The starting design was an 85-residue helical minibinder that laid its third and fourth helices, and the loop between them, across a helical face of a hemerythrin-like metal-binding protein from Desulfuromonas.

Target sequence: MTFVTWNDDFLLHVDQFDEHHKHLVDLLNETYEKFVNKTVDLSLEKLFDELIDYATYHFSAEEYWMQAKQYPGYEEHKKEHAYFTKRVVEMHRDFVAGNTSLGLEVLTFIKNWVANHILNSDAEYGRFINKR

Starting design: MLEELKRLFRRLMEVIKRVFGISDEQAERLYREMVAIAERMNPEELEQARRLVRAPLRAAEKGEPPGQIRFMIQMLFEFLREVAQ

This is the structural model for those sequences.
């Protein structure tokens, strides 16, 4: 069962960010699949760590290009990234401490946040870049 | 965690030499300073440092622009300064 169904609405038509977004969605789906099909183990924790690592990489790439392209929404976009990072680190800490009921809550938060961020905030950047 | 981070720092030094244009001697001094800071880190700081080192390494492996790589490395340097204080 696909947790996030990738479709063309996710495309910004900015190659680097489209690649990053596809990979994030793939990681999220893989992490969800491992979670629902197995008890929590080290391989699930490693997938979760990779998801957070890749998000960190992706956010820093976005922030560089938004700043370099003088995107007017840059500061608000940084705040959204900071909020996600803070929340995910807090929730991941609780998940690693062994509360498996929080695992689905964390994955659901990430799903909803990522989909909304791509479809709304990143899409606004995509429109800005493609009309310049 | 610390030993993995030190290995990542070594890989990062090759990228730093290329994108900042520093000498082997400068890179070795920087490496030693970064390790000294990392030896004082708690586990959460070590995890954050790992994320901040892996970002520019991923960018370098994909051949992304030097400006982007420098930006990512500066984020690591800002974090290291905070830990050192």

Every structure and outcome here reflects a computed view of the interface, not a laboratory measurement.

The binder's helix 3 ran along an acidic patch, where Arg50, Arg51 and Arg54 formed salt bridges with target Asp53, and Arg54 and Arg58 with target Glu50. At either end, binder Glu44 paired with target Arg93 and binder Lys62 with target Glu19. In the middle, the binder's Ala55, Arg58, Glu64 and Met72 gathered around target Tyr57. From helix 4, Gln68, Phe71, Met72 and Met75 covered the target's surface between Ser60 and Trp65.

In the first trial, incorporating R51H/L80A was predicted to boost affinity. Binder Arg51 had rested on target Ile52 and Thr56 while pairing with Asp53. Histidine kept that packing and hydrogen-bonded to both Asp49 and Asp53, while binder Arg58 gained a salt bridge to Asp53 and Arg50 lost one. Position 80 made no steady target contact, so the histidine seems the likelier cause, though the two were not separated. This became the working design.

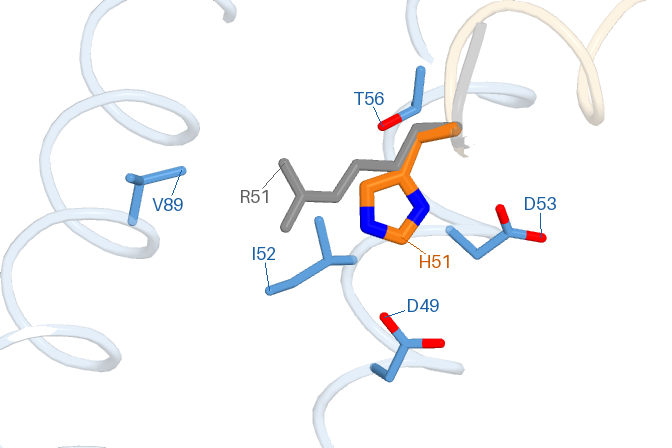
R51H, with the old side chain in gray, the new one in orange, and target Asp49, Ile52, Asp53, Thr56 and Val89 in blue. Dashes in these pictures mark polar contacts in a single prediction; the description keeps to bonds found in a majority of the models.

For R54H, the computed verdict was strongly destabilizing for binding. Binder Arg54 had lain against target Asp53 in a salt bridge, and with histidine there the binder could not be placed reliably. A shorter, mostly neutral side chain probably could not stand in for arginine on this acidic patch. Arg54 stayed.

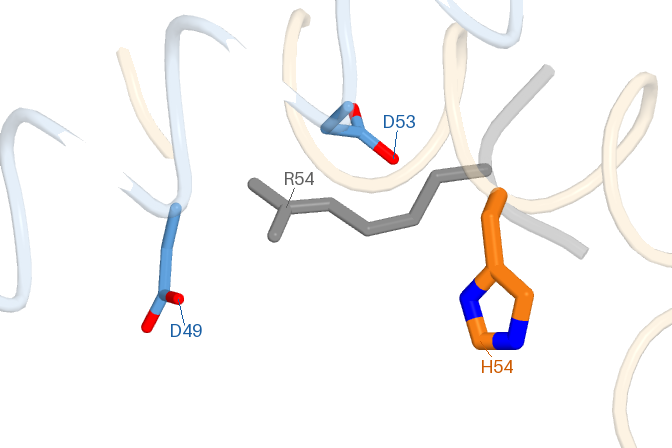
R54H beside target Asp49 and Asp53.

With the working design as the baseline, E47L/F71D sharply lowered predicted affinity. Leucine removed a like-charge approach between binder Glu47 and target Asp49, and settled against target His92. Binder Phe71 had covered target Glu63 and Tyr64, whereas aspartate reached only Tyr64, and binder Arg58 lost its bridge to Asp53. Trading an aromatic ring for a carboxylate near Glu63 looks the more costly change, but the pair was judged, and dropped, together.

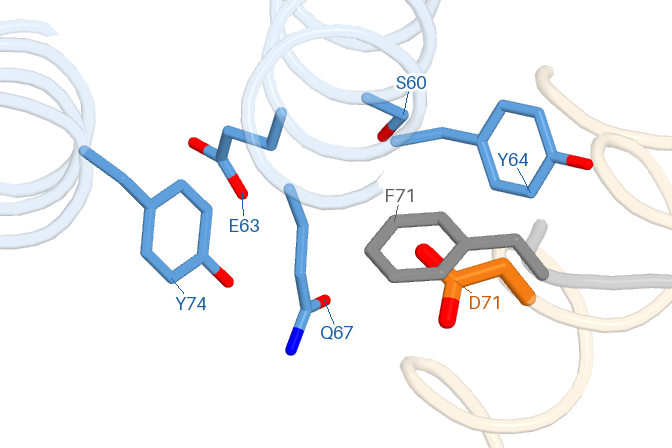
F71D with target Ser60, Glu63, Tyr64, Gln67 and Tyr74.

The M75N variant seemed, in the prediction, to bind more strongly than the working design. Binder Met75 had leaned on target Ser60, which the smaller, polar asparagine only grazed. No new contact appeared to explain the gain. M75N joined R51H/L80A in the working design.

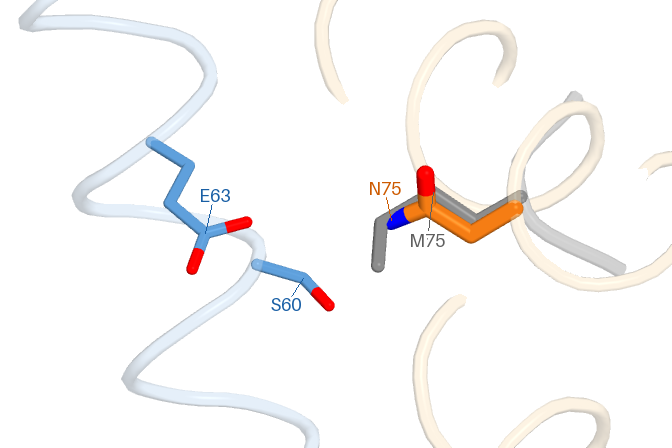
M75N near target Ser60 and Glu63.

The model indicated that Q48R left the interface about as strong as before. Neither glutamine nor arginine at binder position 48 held a steady contact, so the added charge apparently found no partner. Binder Glu44 slipped off target Val89 at no evident cost. The substitution was not kept.

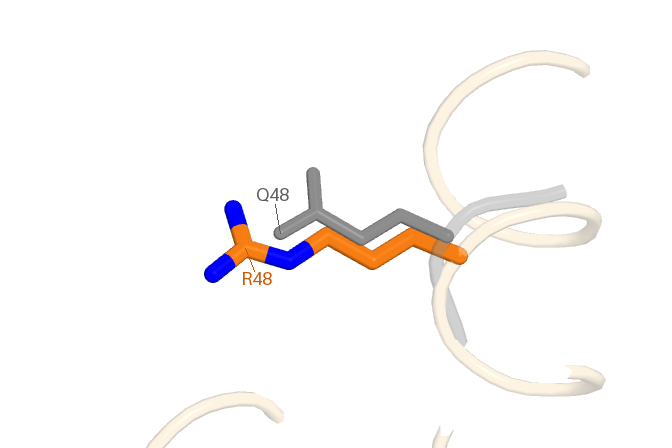
Q48R, with no target residue close enough to be drawn.

Q48R/Q68M rendered the binder neither more nor less potent in the prediction. Binder Gln68 had hydrogen-bonded to target Gln16 and Trp65; methionine instead packed against Trp65 while keeping Ala61 and Tyr64. Arg48 now touched target Thr85. Binder Glu64 exchanged its packing on Tyr57 for a hydrogen bond to Gln16, and Lys62 lost its bridge to target Glu19. Nonpolar contact with the aromatic rings may have offset the polar losses. The working design was unchanged.

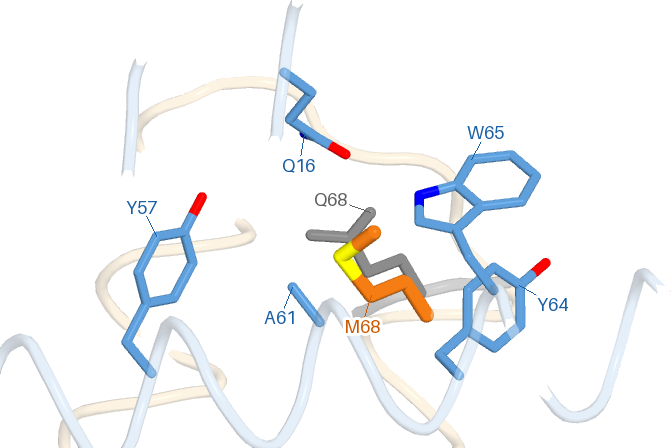
Q68M among target Gln16, Tyr57, Ala61, Tyr64 and Trp65.

Introducing K62P/M72I was predicted to reduce affinity severely. Proline gave up binder Lys62's contacts with target Glu19 and Tyr57, and may have distorted the end of helix 3. Binder Met72 had spanned target Tyr57, Ser60 and Ala61, but the branched isoleucine reached only Ser60. Binder Glu64 also stopped packing against Tyr57, and His51 lost its hydrogen bond to target Asp49. Both substitutions took contact away from the tyrosine, so either could have done the damage, and neither was retained.

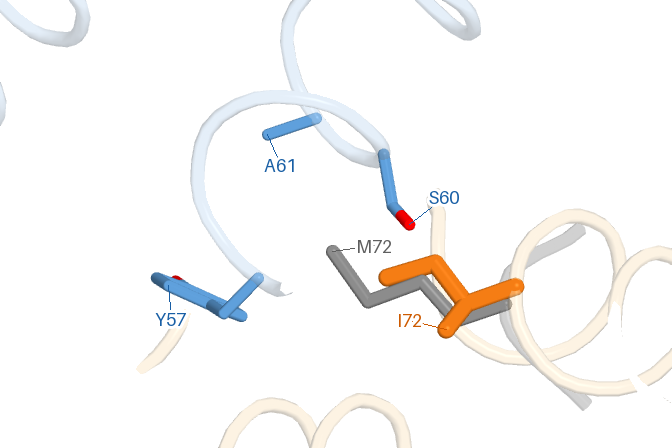
M72I facing target Tyr57, Ser60 and Ala61.

The next substitution, A55V, was computed to destabilize binding. Binder Ala55 sat directly against target Tyr57. Valine touched Thr56 as well, but binder Lys62 lost its bridge to target Glu19, and binder Gln68 its hydrogen bond to target Gln16. Extra bulk in a tight spot plausibly nudged the helices out of register, so added contact need not mean a better fit. Alanine remained.

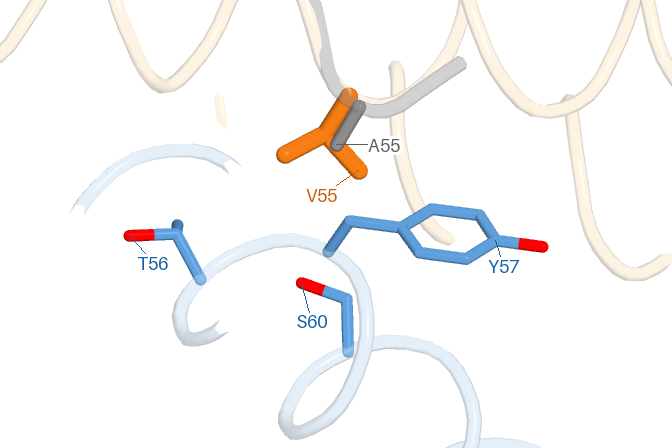
A55V against target Thr56, Tyr57 and Ser60.

Relative to the working design, R54F/F71E greatly lowered modelled affinity. No dependable binding arrangement emerged. The pair removed the charge that binder Arg54 had offered target Glu50 and Asp53, and put an acid where Phe71 had met target Glu63 and Tyr64. Either might have been enough, and both were discarded.

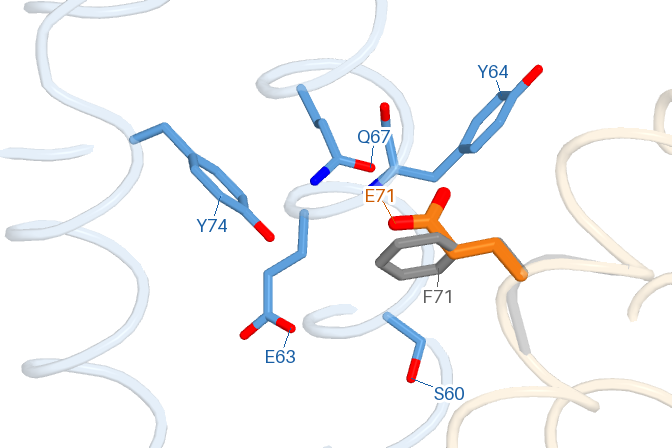
F71E, laid onto the earlier design's pose, near target Ser60, Glu63 and Tyr64.

The H51Y variant appeared in the model to bind about as strongly as the working design. Like histidine, tyrosine lay across target Asp49, Ile52, Asp53 and Thr56 and hydrogen-bonded to Asp49, although the bond to Asp53 was gone. The site seemed to accept either ring bearing a hydrogen-bond donor. The binder kept His51.

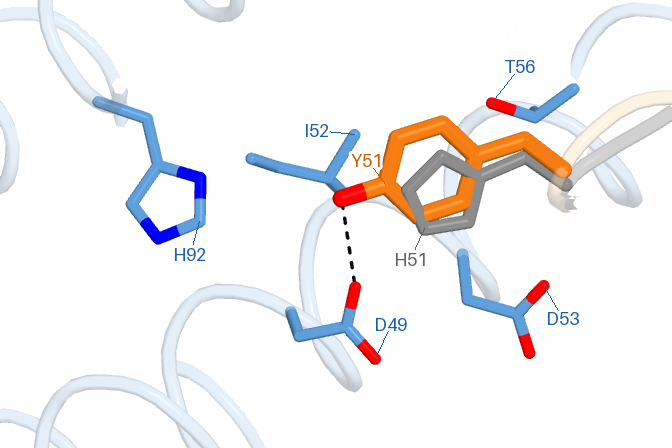
H51Y with target Asp49, Ile52, Asp53, Thr56 and His92.

According to the model, R54V/E64Q weakened the interface. Valine still touched target Asp53 but lacked arginine's salt bridges to it and to Glu50. Binder Glu64 had packed against and hydrogen-bonded to target Tyr57, whereas glutamine merely brushed Tyr57 and Gln16, and binder His51 let go of target Asp49. New contacts from binder Arg50 to Asp53 and binder Ala59 to Tyr57 evidently did not make up the difference. The pair was set aside.

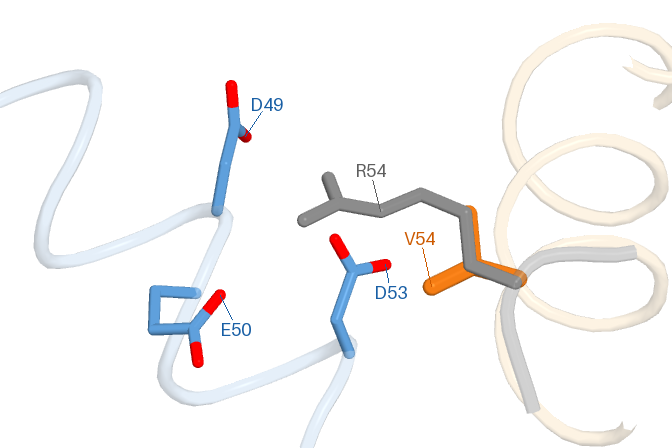
R54V beside target Asp49, Glu50 and Asp53.

E45Q/Q48R left the binder's predicted potency essentially where it was. Binder position 45 had no steady partner before or after, and Arg48 only skimmed target Thr56 and Thr85. Making the binder more positive seemed to achieve little when the charge met no acidic side chain. Neither was carried forward.

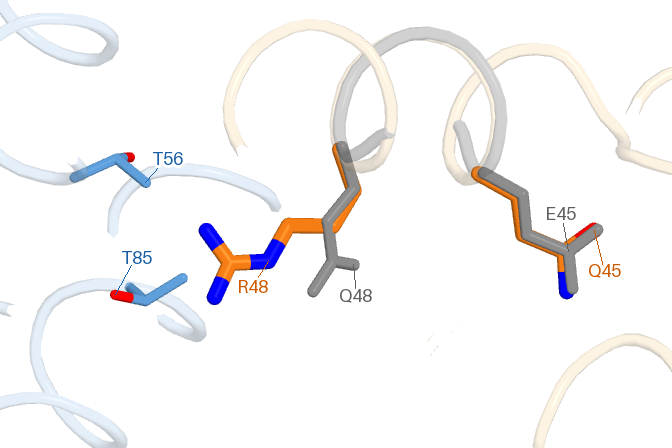
Q48R and E45Q, with target Thr56 and Thr85.

Incorporating Q48R/A60S was predicted to make no appreciable difference to affinity. Arg48 again lay at the fringe of target Thr56 and Thr85, and binder position 60 engaged the target with neither its methyl group nor the new hydroxyl. The working design stood.

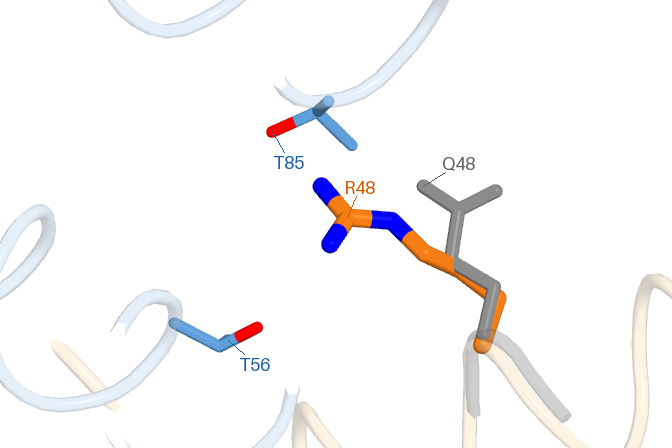
Q48R near target Thr56 and Thr85.

On A55E, the model's verdict was a large destabilization of binding. Where binder Ala55 had fitted against target Tyr57, glutamate left no trustworthy complex to inspect. Taken with the valine result, this suggested a shortage of room, perhaps compounded by bringing a negative charge near target Asp53. It was not adopted.

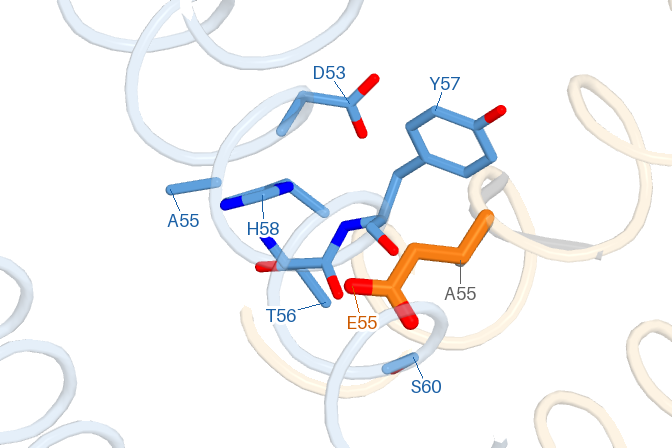
A55E, laid onto the earlier design's pose, among target Asp53, Thr56, Tyr57 and Ser60.

Against the same baseline, E44Q/F71L lowered expected affinity by a wide margin. Binder residue 44 left target Val89 and Arg93 to hydrogen-bond with Glu90, and binder Glu47 took over the vacated contacts. Leu71 held target Tyr64 but not Glu63. Binder His51 lost its hydrogen bond to target Asp49, Lys62 its bridge to Glu19, and Glu64 its packing on Tyr57. Such scattered losses suggested that the whole binder had shifted, though the blame could not be divided. Both were dropped.

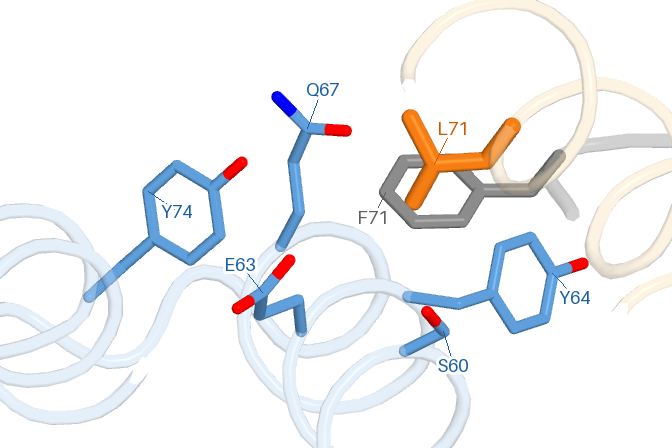
F71L with target Ser60, Glu63, Tyr64, Gln67 and Tyr74.

As modelled, the E64R variant seemed to bind less strongly than the working design. Arginine in the binder's loop still hydrogen-bonded to target Tyr57, but packed against Gln16 instead of the tyrosine ring. A hydrogen bond alone was apparently no substitute for the way glutamate lay on Tyr57, and Glu64 was retained.

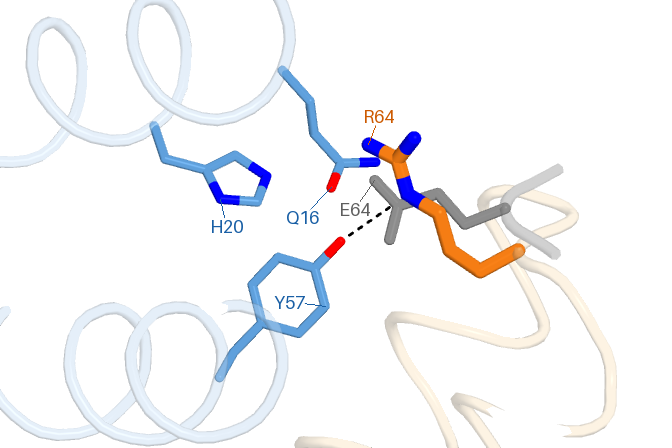
E64R near target Gln16, His20 and Tyr57.

The model reported a weaker interface for H51S/E64Q. Serine kept a hydrogen bond to target Asp53 and contact with Thr56, but fell short of Asp49 and Ile52. Binder Gln64 again made only glancing contact with target Gln16 and Tyr57. Each substitution thinned the packing, so both may have contributed, and neither was kept.

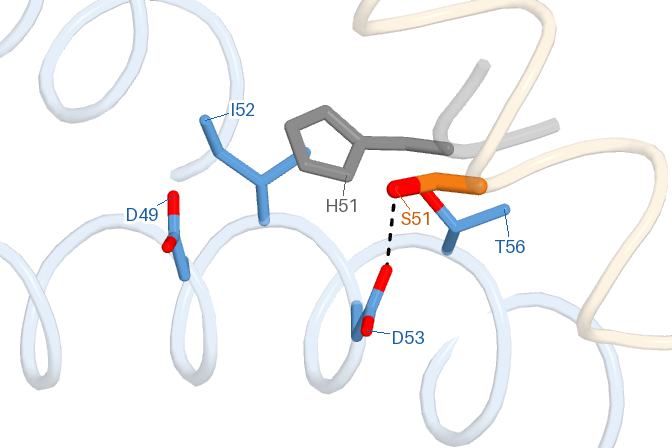
H51S facing target Asp49, Ile52, Asp53 and Thr56.

H51E rendered the binder far less potent in the prediction, with no convincing placement on the target. Binder His51 had hydrogen-bonded to target Asp49 and Asp53, and a carboxylate between those acids would most likely be repelled. Histidine stayed.

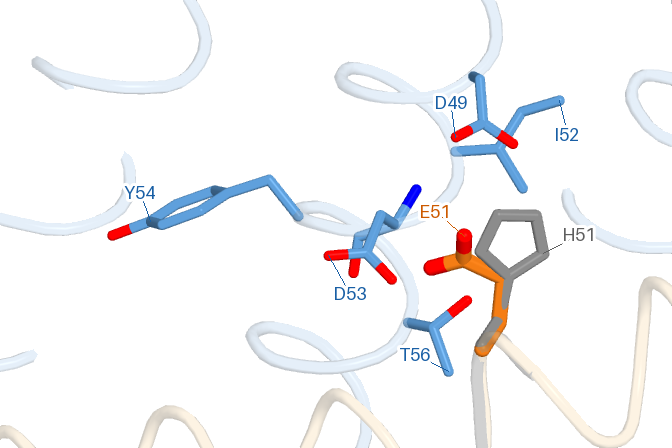
H51E, laid onto the earlier design's pose, near target Asp49, Ile52, Asp53 and Thr56.

The best design overall was R51H/M75N/L80A, which had a confidently modelled interface and was predicted to bind better than the start.

Final design: MLEELKRLFRRLMEVIKRVFGISDEQAERLYREMVAIAERMNPEELEQARHLVRAPLRAAEKGEPPGQIRFMIQNLFEFAREVAQ

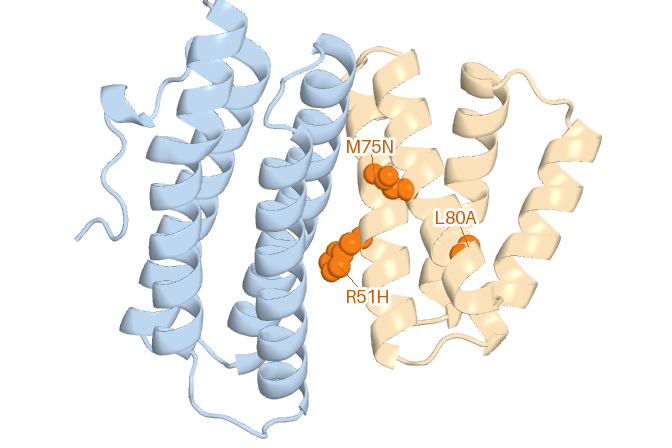
The final complex, with the target in pale blue, the binder in pale orange and the side chains that differ from the start as orange spheres.

The predictions favor a binder that meets the target's Asp49, Glu50 and Asp53 with positive charges and hydrogen-bond donors. That means arginine at binder position 54, accompanied by Arg50 and Arg58, and a polar ring at 51, either histidine or tyrosine, that also covers target Ile52 and Thr56. Around target Tyr57 they favor a small alanine at binder position 55 and glutamate at 64. Binder Lys62, Met72, Phe71 and Glu44 also look worth keeping, for their contacts with target Glu19, Tyr57, Tyr64 and Arg93 respectively, although each was changed only as part of a pair.

At the margins, asparagine was preferred to methionine at binder position 75, methionine was tolerated at 68, and the substitutions tried at 45, 48 and 60 made little difference. The predictions argue against replacing Arg54, adding bulk at 55, loosening the packing around target Tyr57, or placing an acid at 51, 55 or, probably, 71.